Biochemist: An arginine in a target loop, nestled against the antibody's light chain, stands out at this site. The target is a DUF2147 domain-containing protein from Hyphomicrobiales, possibly just one domain.

Target: MATPRLAIASISLAFLAVASPARADSIDGKWCSEDGRRIVIDGAMGLWGQAGLRLTGEYLRYTYLFAMPAGEPEAGQRVEMRFRRADQRIAVKIGDGEPKLWQKCPPEVS

Starting Fv: VH: EVQLQQSGPVLVKPGASVKISCKASGYIFLLYATHWVRQSNGKSLEWIGRIEPLDGETSYKHNFKDKASLTVDKSSSTAYMELHSLTSEDSAVYYCAREGFDYWGQGTTLTVSS VL: QAVVTQESALTTSPGETVTLTCRSSTGAGLKGYYVNWVQEKPDHLFTGLIAGTFTRVPGVPARFSGSLIGDKAALTITGAQTEDEAIYFCALDDGPHAVFGGGTKLTVL

Structural biologist: That is Arg85, in a stretch with Arg82, Arg84 and Arg89. Target residues go unprefixed, H: and L: mark the heavy and light chains, and numbering is sequential along each. All structures and binding outcomes here are computed, and none is measured.

Biochemist: What does L:p.Phe54Lys + L:p.Arg56Lys do? In CDR-L2, the phenylalanine grazes Val18 and Arg61, and the arginine has no lasting target contact.

Structural biologist: Predicted binding is essentially unchanged. Neither lysine engages the target steadily, so these positions seem peripheral. We keep the starting design.

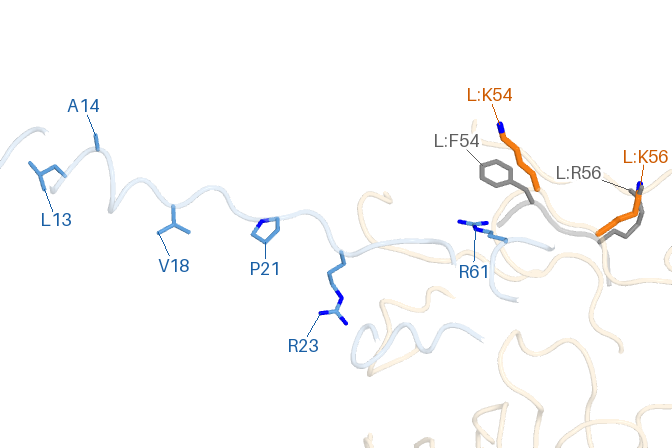
L:p.Phe54Lys + L:p.Arg56Lys near Val18 and Arg61, with old side chains gray, new ones orange and target residues blue. Each close-up shows one of several predicted models, with close polar atoms joined by dashes; the discussion ignores those that don't recur across predictions.

Biochemist: And H:p.Arg50Met + H:p.Glu52Gln? In CDR-H2, the arginine brushes Ala86, while the glutamate forms a salt bridge with Arg84.

Structural biologist: The pair is predicted to be tolerated, without gain, so it isn't kept. H:Met50 still brushes Ala86, and H:Gln52 lies against Arg84 without the salt bridge, suggesting that charge is dispensable.

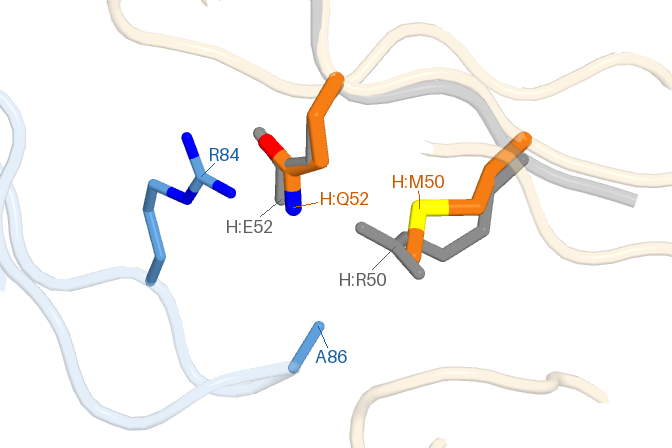
H:p.Arg50Met + H:p.Glu52Gln beside Arg84 and Ala86.

Biochemist: What about H:p.Leu54Gly + L:p.Thr55Ile + L:p.Asp93Glu? The leucine covers Ala91, Pro99 and Leu101, the threonine is free of the target, and the aspartate holds Arg85 by a salt bridge and a backbone hydrogen bond.

Structural biologist: Predicted binding is sharply reduced, and no reliable pose emerges. Glycine may leave that hydrophobic patch bare, or the longer glutamate may misfit Arg85.

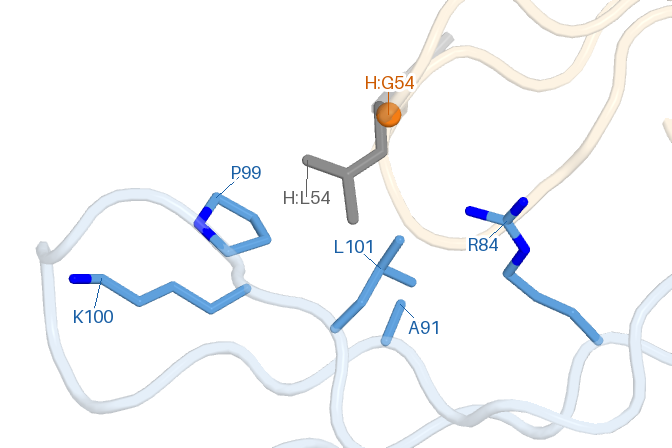
H:p.Leu54Gly overlaid on the earlier pose, near Ala91, Pro99 and Leu101.

Biochemist: Take H:p.Leu54Val + L:p.Tyr34Arg + L:p.Asp94Tyr. Besides that leucine, it replaces a tyrosine that contacts Arg61, Tyr62 and Arg85 and hydrogen-bonds to the Asp25 backbone, and an aspartate skimming Arg85.

Structural biologist: It underperforms badly in silico and cannot be placed with confidence. An arginine among target arginines plausibly meets repulsion, though the other mutations may contribute.

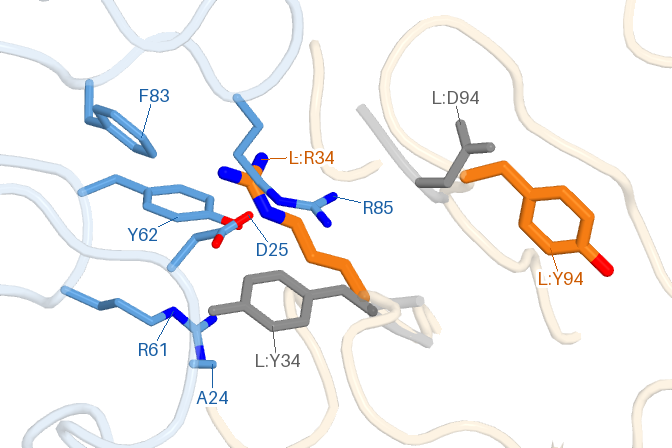
L:p.Tyr34Arg + L:p.Asp94Tyr overlaid on the earlier pose, near Arg61, Tyr62 and Arg85.

Biochemist: How does H:p.Asp55Trp + H:p.Glu57Tyr + H:p.Glu99Gln fare? H:Asp55 pairs with Arg84 and Arg89, H:Glu57 with Arg84, and H:Glu99 with Arg82. The first two also sit near the like-charged Asp87.

Structural biologist: It is predicted to bind far worse, with no dependable pose. Stripping so much negative charge from opposite these arginines while adding bulky rings is probably too much at once.

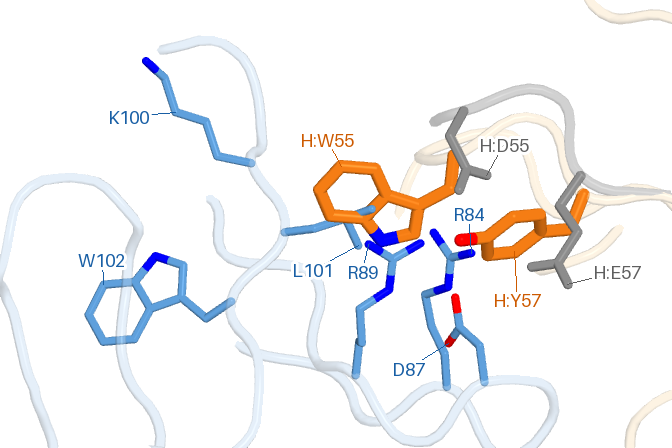
H:p.Asp55Trp + H:p.Glu57Tyr overlaid on the earlier pose, near Arg84, Asp87 and Arg89.

Biochemist: In CDR-L3, what of L:p.Asp93Trp + L:p.Pro96Met? The aspartate grips Arg85, and the proline rests on Ala86.

Structural biologist: The modelled interface deteriorates. Methionine retains the Ala86 contact, but tryptophan hardly reaches Arg85, and the bridge from H:Asp55 to Arg89 disappears. Losing the polar hold on Arg85 is a likely cost.

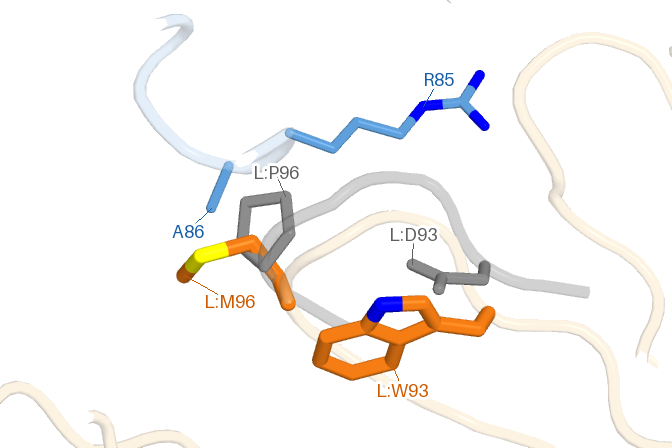
L:p.Asp93Trp + L:p.Pro96Met beside Arg85 and Ala86.

Biochemist: And H:p.Leu31Gly + H:p.Arg50Thr? This CDR-H1 leucine lies across Glu80, Arg82, Ala91 and Pro99, its backbone bonding to Arg82. The arginine only skims Ala86.

Structural biologist: That is predicted to be very damaging, leaving the pose uncertain. I suspect the loss of the leucine's broad packing, although threonine's effect isn't separable.

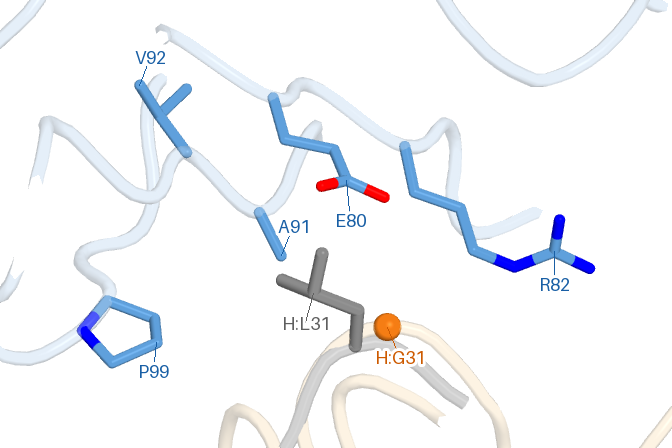
H:p.Leu31Gly overlaid on the earlier pose, near Glu80, Arg82, Ala91 and Pro99.

Biochemist: What happens with H:p.Ile28Trp + H:p.Glu52Asp + L:p.Tyr34Glu? The isoleucine touches Glu80 and Lys93, the glutamate pairs with Arg84, and the tyrosine sits among Arg61, Tyr62 and Arg85.

Structural biologist: The modelled interface deteriorates greatly. Both heavy-chain replacements keep their partners, and L:Glu34 gains a salt bridge to Arg61 and a hydrogen bond to Tyr62. But the pose shifts, and L:Gly52 loses its backbone bond to Arg61. Charge pairing may be a poor substitute for the ring.

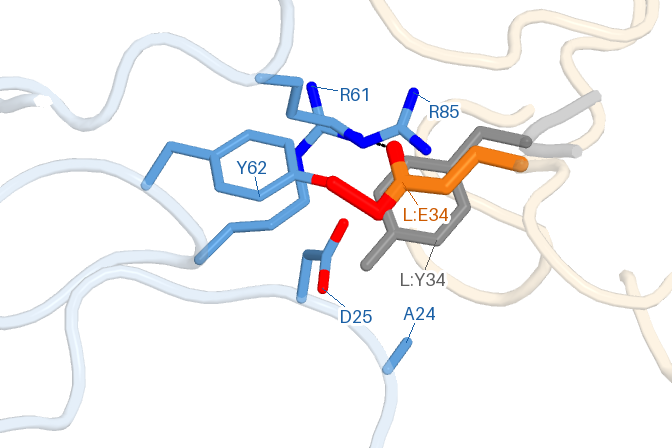
L:p.Tyr34Glu among Arg61, Tyr62 and Arg85.

Biochemist: Then H:p.Arg50Gly + L:p.Tyr34Arg, replacing the light touch on Ala86 and that same ring?

Structural biologist: Predicted binding is greatly reduced, with no trustworthy pose. Both designs carrying L:Arg34 behave this way, consistent with repulsion and lost aromatic packing, though glycine could also destabilize the heavy chain.

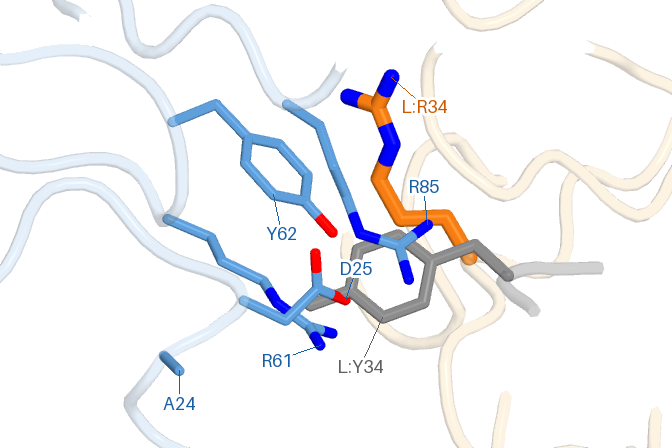
L:p.Tyr34Arg with Arg61, Tyr62 and Arg85.

Biochemist: What about H:p.Tyr32Phe + H:p.Arg50Lys? The tyrosine leans on Arg82, and the arginine is at the edge of Ala86.

Structural biologist: It underperforms the starting design in silico. Both replacements keep those contacts, but H:Leu31 stops packing against Arg82 and Pro99. Even conservative mutations can apparently unsettle a neighbour; which one does so is unclear.

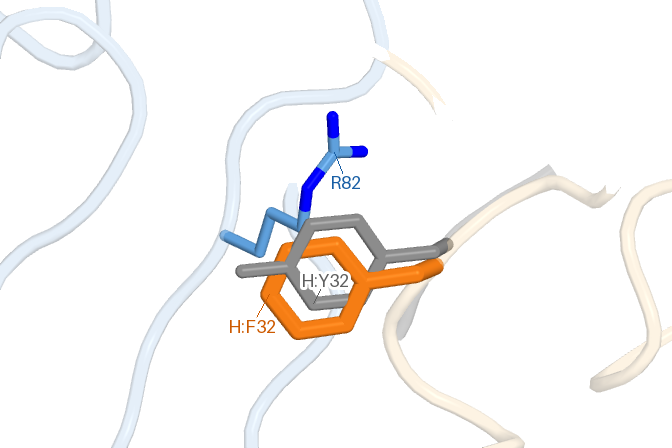
H:p.Tyr32Phe beside Arg82.

Biochemist: Consider H:p.Glu57Leu + L:p.Tyr34Trp. The glutamate bridges to Arg84 but lies near Asp87, and the tyrosine contacts Asp25, Arg61, Tyr62 and Arg85.

Structural biologist: Predicted binding is improved, making this the best design so far, and both mutations carry forward. The pose shifts, with H:Leu57 against Asp87 and L:Trp34 against Tyr62 and Arg85. Leucine probably relieves repulsion, while the broad indole suits aromatic and cation–π packing. Either or both could be responsible.

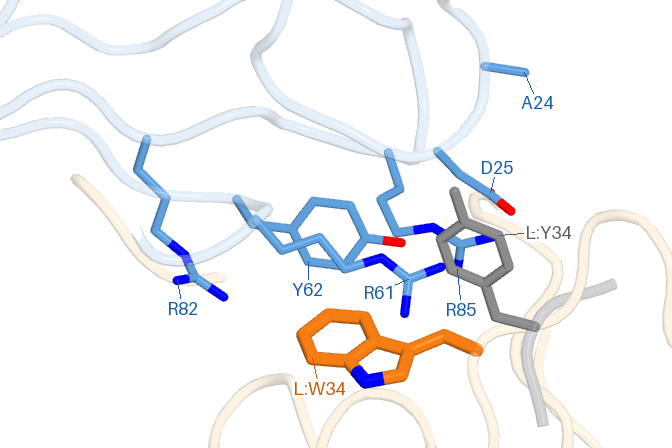
L:p.Tyr34Trp among Arg61, Tyr62, Arg82 and Arg85.

Biochemist: On that background, what does H:p.Glu52Tyr + L:p.Lys31Gly + L:p.Thr55Asp do? The glutamate pairs with Arg84, and the other two have no stable target partner.

Structural biologist: It outperforms the best design so far in silico, so all three stay. H:Tyr52 packs against Arg84 and Ala86 and hydrogen-bonds to the backbone of Arg85 and Ala86, which may more than repay the lost salt bridge. L:Gly31 grazes Pro21 and Ala22, and L:Asp55 grazes Arg61. A less positive light chain could also help.

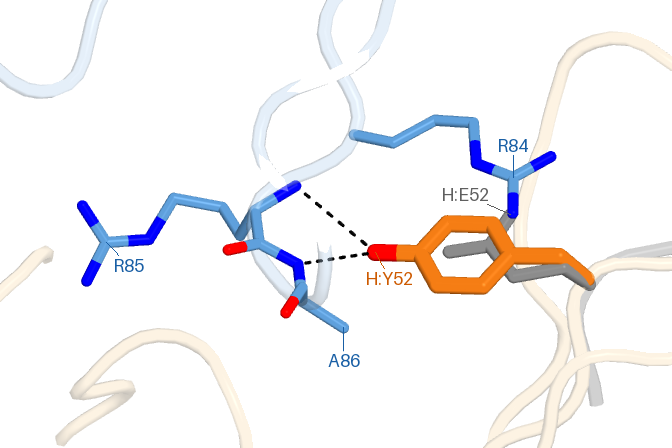
H:p.Glu52Tyr beside Arg84, Arg85 and Ala86.

Biochemist: And H:p.Leu57Met + H:p.Glu99Ile? The leucine touches Asp87, and the CDR-H3 glutamate forms a salt bridge with Arg82.

Structural biologist: Predicted binding is about the same, so neither is adopted. Methionine keeps the Asp87 contact, while isoleucine scarcely meets Arg82. That salt bridge seems inessential here.

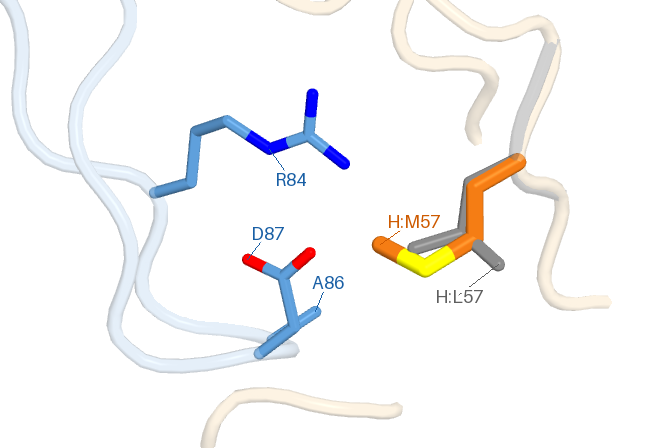
H:p.Leu57Met near Arg84, Ala86 and Asp87, with the old binder overlaid on the new pose.

Biochemist: How about H:p.Glu99Asp + L:p.Pro96Ile? The glutamate pairs with Arg82, and the proline now only brushes Ala86.

Structural biologist: The modelled interface improves, and both join the best design so far. H:Asp99 keeps the salt bridge and adds packing and a backbone hydrogen bond to Arg82, perhaps because the shorter side chain allows a closer approach. L:Ile96 has no steady target contact, but L:Asp94 gains a backbone bond to Arg85, so replacing proline may help indirectly.

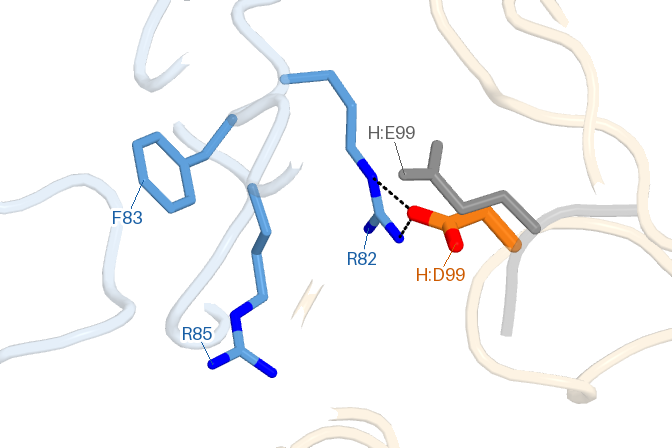
H:p.Glu99Asp beside Arg82, Phe83 and Arg85.

Biochemist: What of H:p.Ile28Lys + H:p.Leu30Trp? The isoleucine lies against Glu80 and Lys93, and the leucine against Pro99.

Structural biologist: It is predicted to bind worse and is set aside. H:Trp30 spreads over Glu80, Ala91, Val92, Lys93 and Pro99, but H:Leu31 loses the first three of those, as though crowded out. H:Lys28 keeps Glu80 and leaves Lys93, possibly through repulsion.

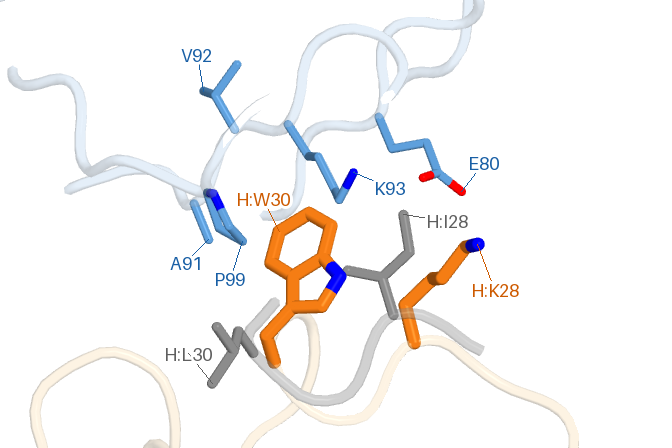
H:p.Ile28Lys + H:p.Leu30Trp near Glu80, Ala91, Lys93 and Pro99.

Biochemist: And H:p.Gly100Ser + L:p.Asp93Asn? The glycine skims Arg82, and the aspartate now has only its backbone bond to Arg85.

Structural biologist: Predicted binding is effectively unchanged, so neither is kept. H:Ser100 hydrogen-bonds to Arg82, L:Asn93 preserves the Arg85 bond, and L:Trp34 gains contacts. However, H:Asp99 and L:Asp94 lose their backbone bonds, so gains and losses may cancel.

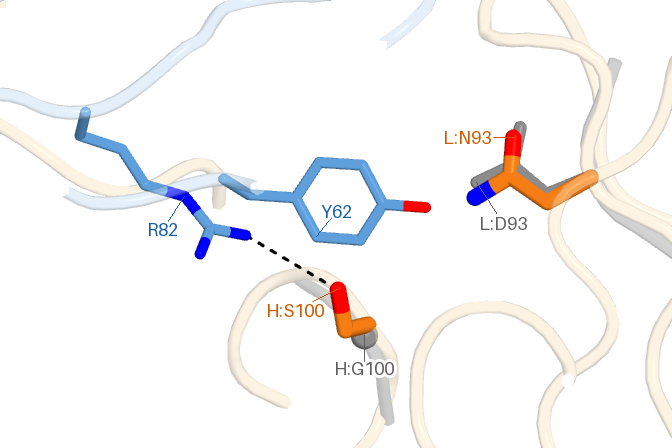
H:p.Gly100Ser + L:p.Asp93Asn near Tyr62 and Arg82, with the old binder overlaid on the new pose.

Biochemist: Which design is best overall?

Structural biologist: The one carrying H:p.Glu52Tyr + H:p.Glu57Leu + H:p.Glu99Asp + L:p.Lys31Gly + L:p.Tyr34Trp + L:p.Thr55Asp + L:p.Pro96Ile. It is predicted to bind far better than the start, with a confidently modelled interface.

Final Fv: VH: EVQLQQSGPVLVKPGASVKISCKASGYIFLLYATHWVRQSNGKSLEWIGRIYPLDGLTSYKHNFKDKASLTVDKSSSTAYMELHSLTSEDSAVYYCARDGFDYWGQGTTLTVSS VL: QAVVTQESALTTSPGETVTLTCRSSTGAGLGGYWVNWVQEKPDHLFTGLIAGTFDRVPGVPARFSGSLIGDKAALTITGAQTEDEAIYFCALDDGIHAVFGGGTKLTVL

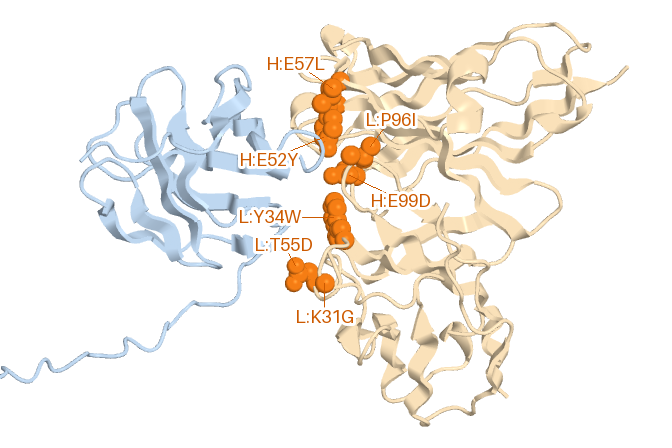
The final complex, with the target pale blue, the binder pale orange and side chains differing from the start as orange spheres.

Biochemist: So what does this target want?

Structural biologist: Bearing in mind that the mutations came in groups, the predictions favor meeting its arginines with rings and well-placed short acids. That means tryptophan at L:34 against Tyr62 and Arg85, tyrosine at H:52 along Arg84 and the loop backbone, and tyrosine at H:32 by Glu80 and Arg82. Aspartate suits H:99 at Arg82 and H:55 at Arg84 and Arg89, while aspartate or asparagine at L:93 maintains the bond to Arg85.

They also favor aliphatic side chains at H:28, H:30, H:31 and H:54 over the surface running from Ala91 to Leu101, and leucine or methionine at H:57 beside Asp87. They disfavor charge at L:34, shrinking H:Leu31 or H:Leu54, tryptophan at H:30 or L:93, and removing the heavy chain's interface acids together.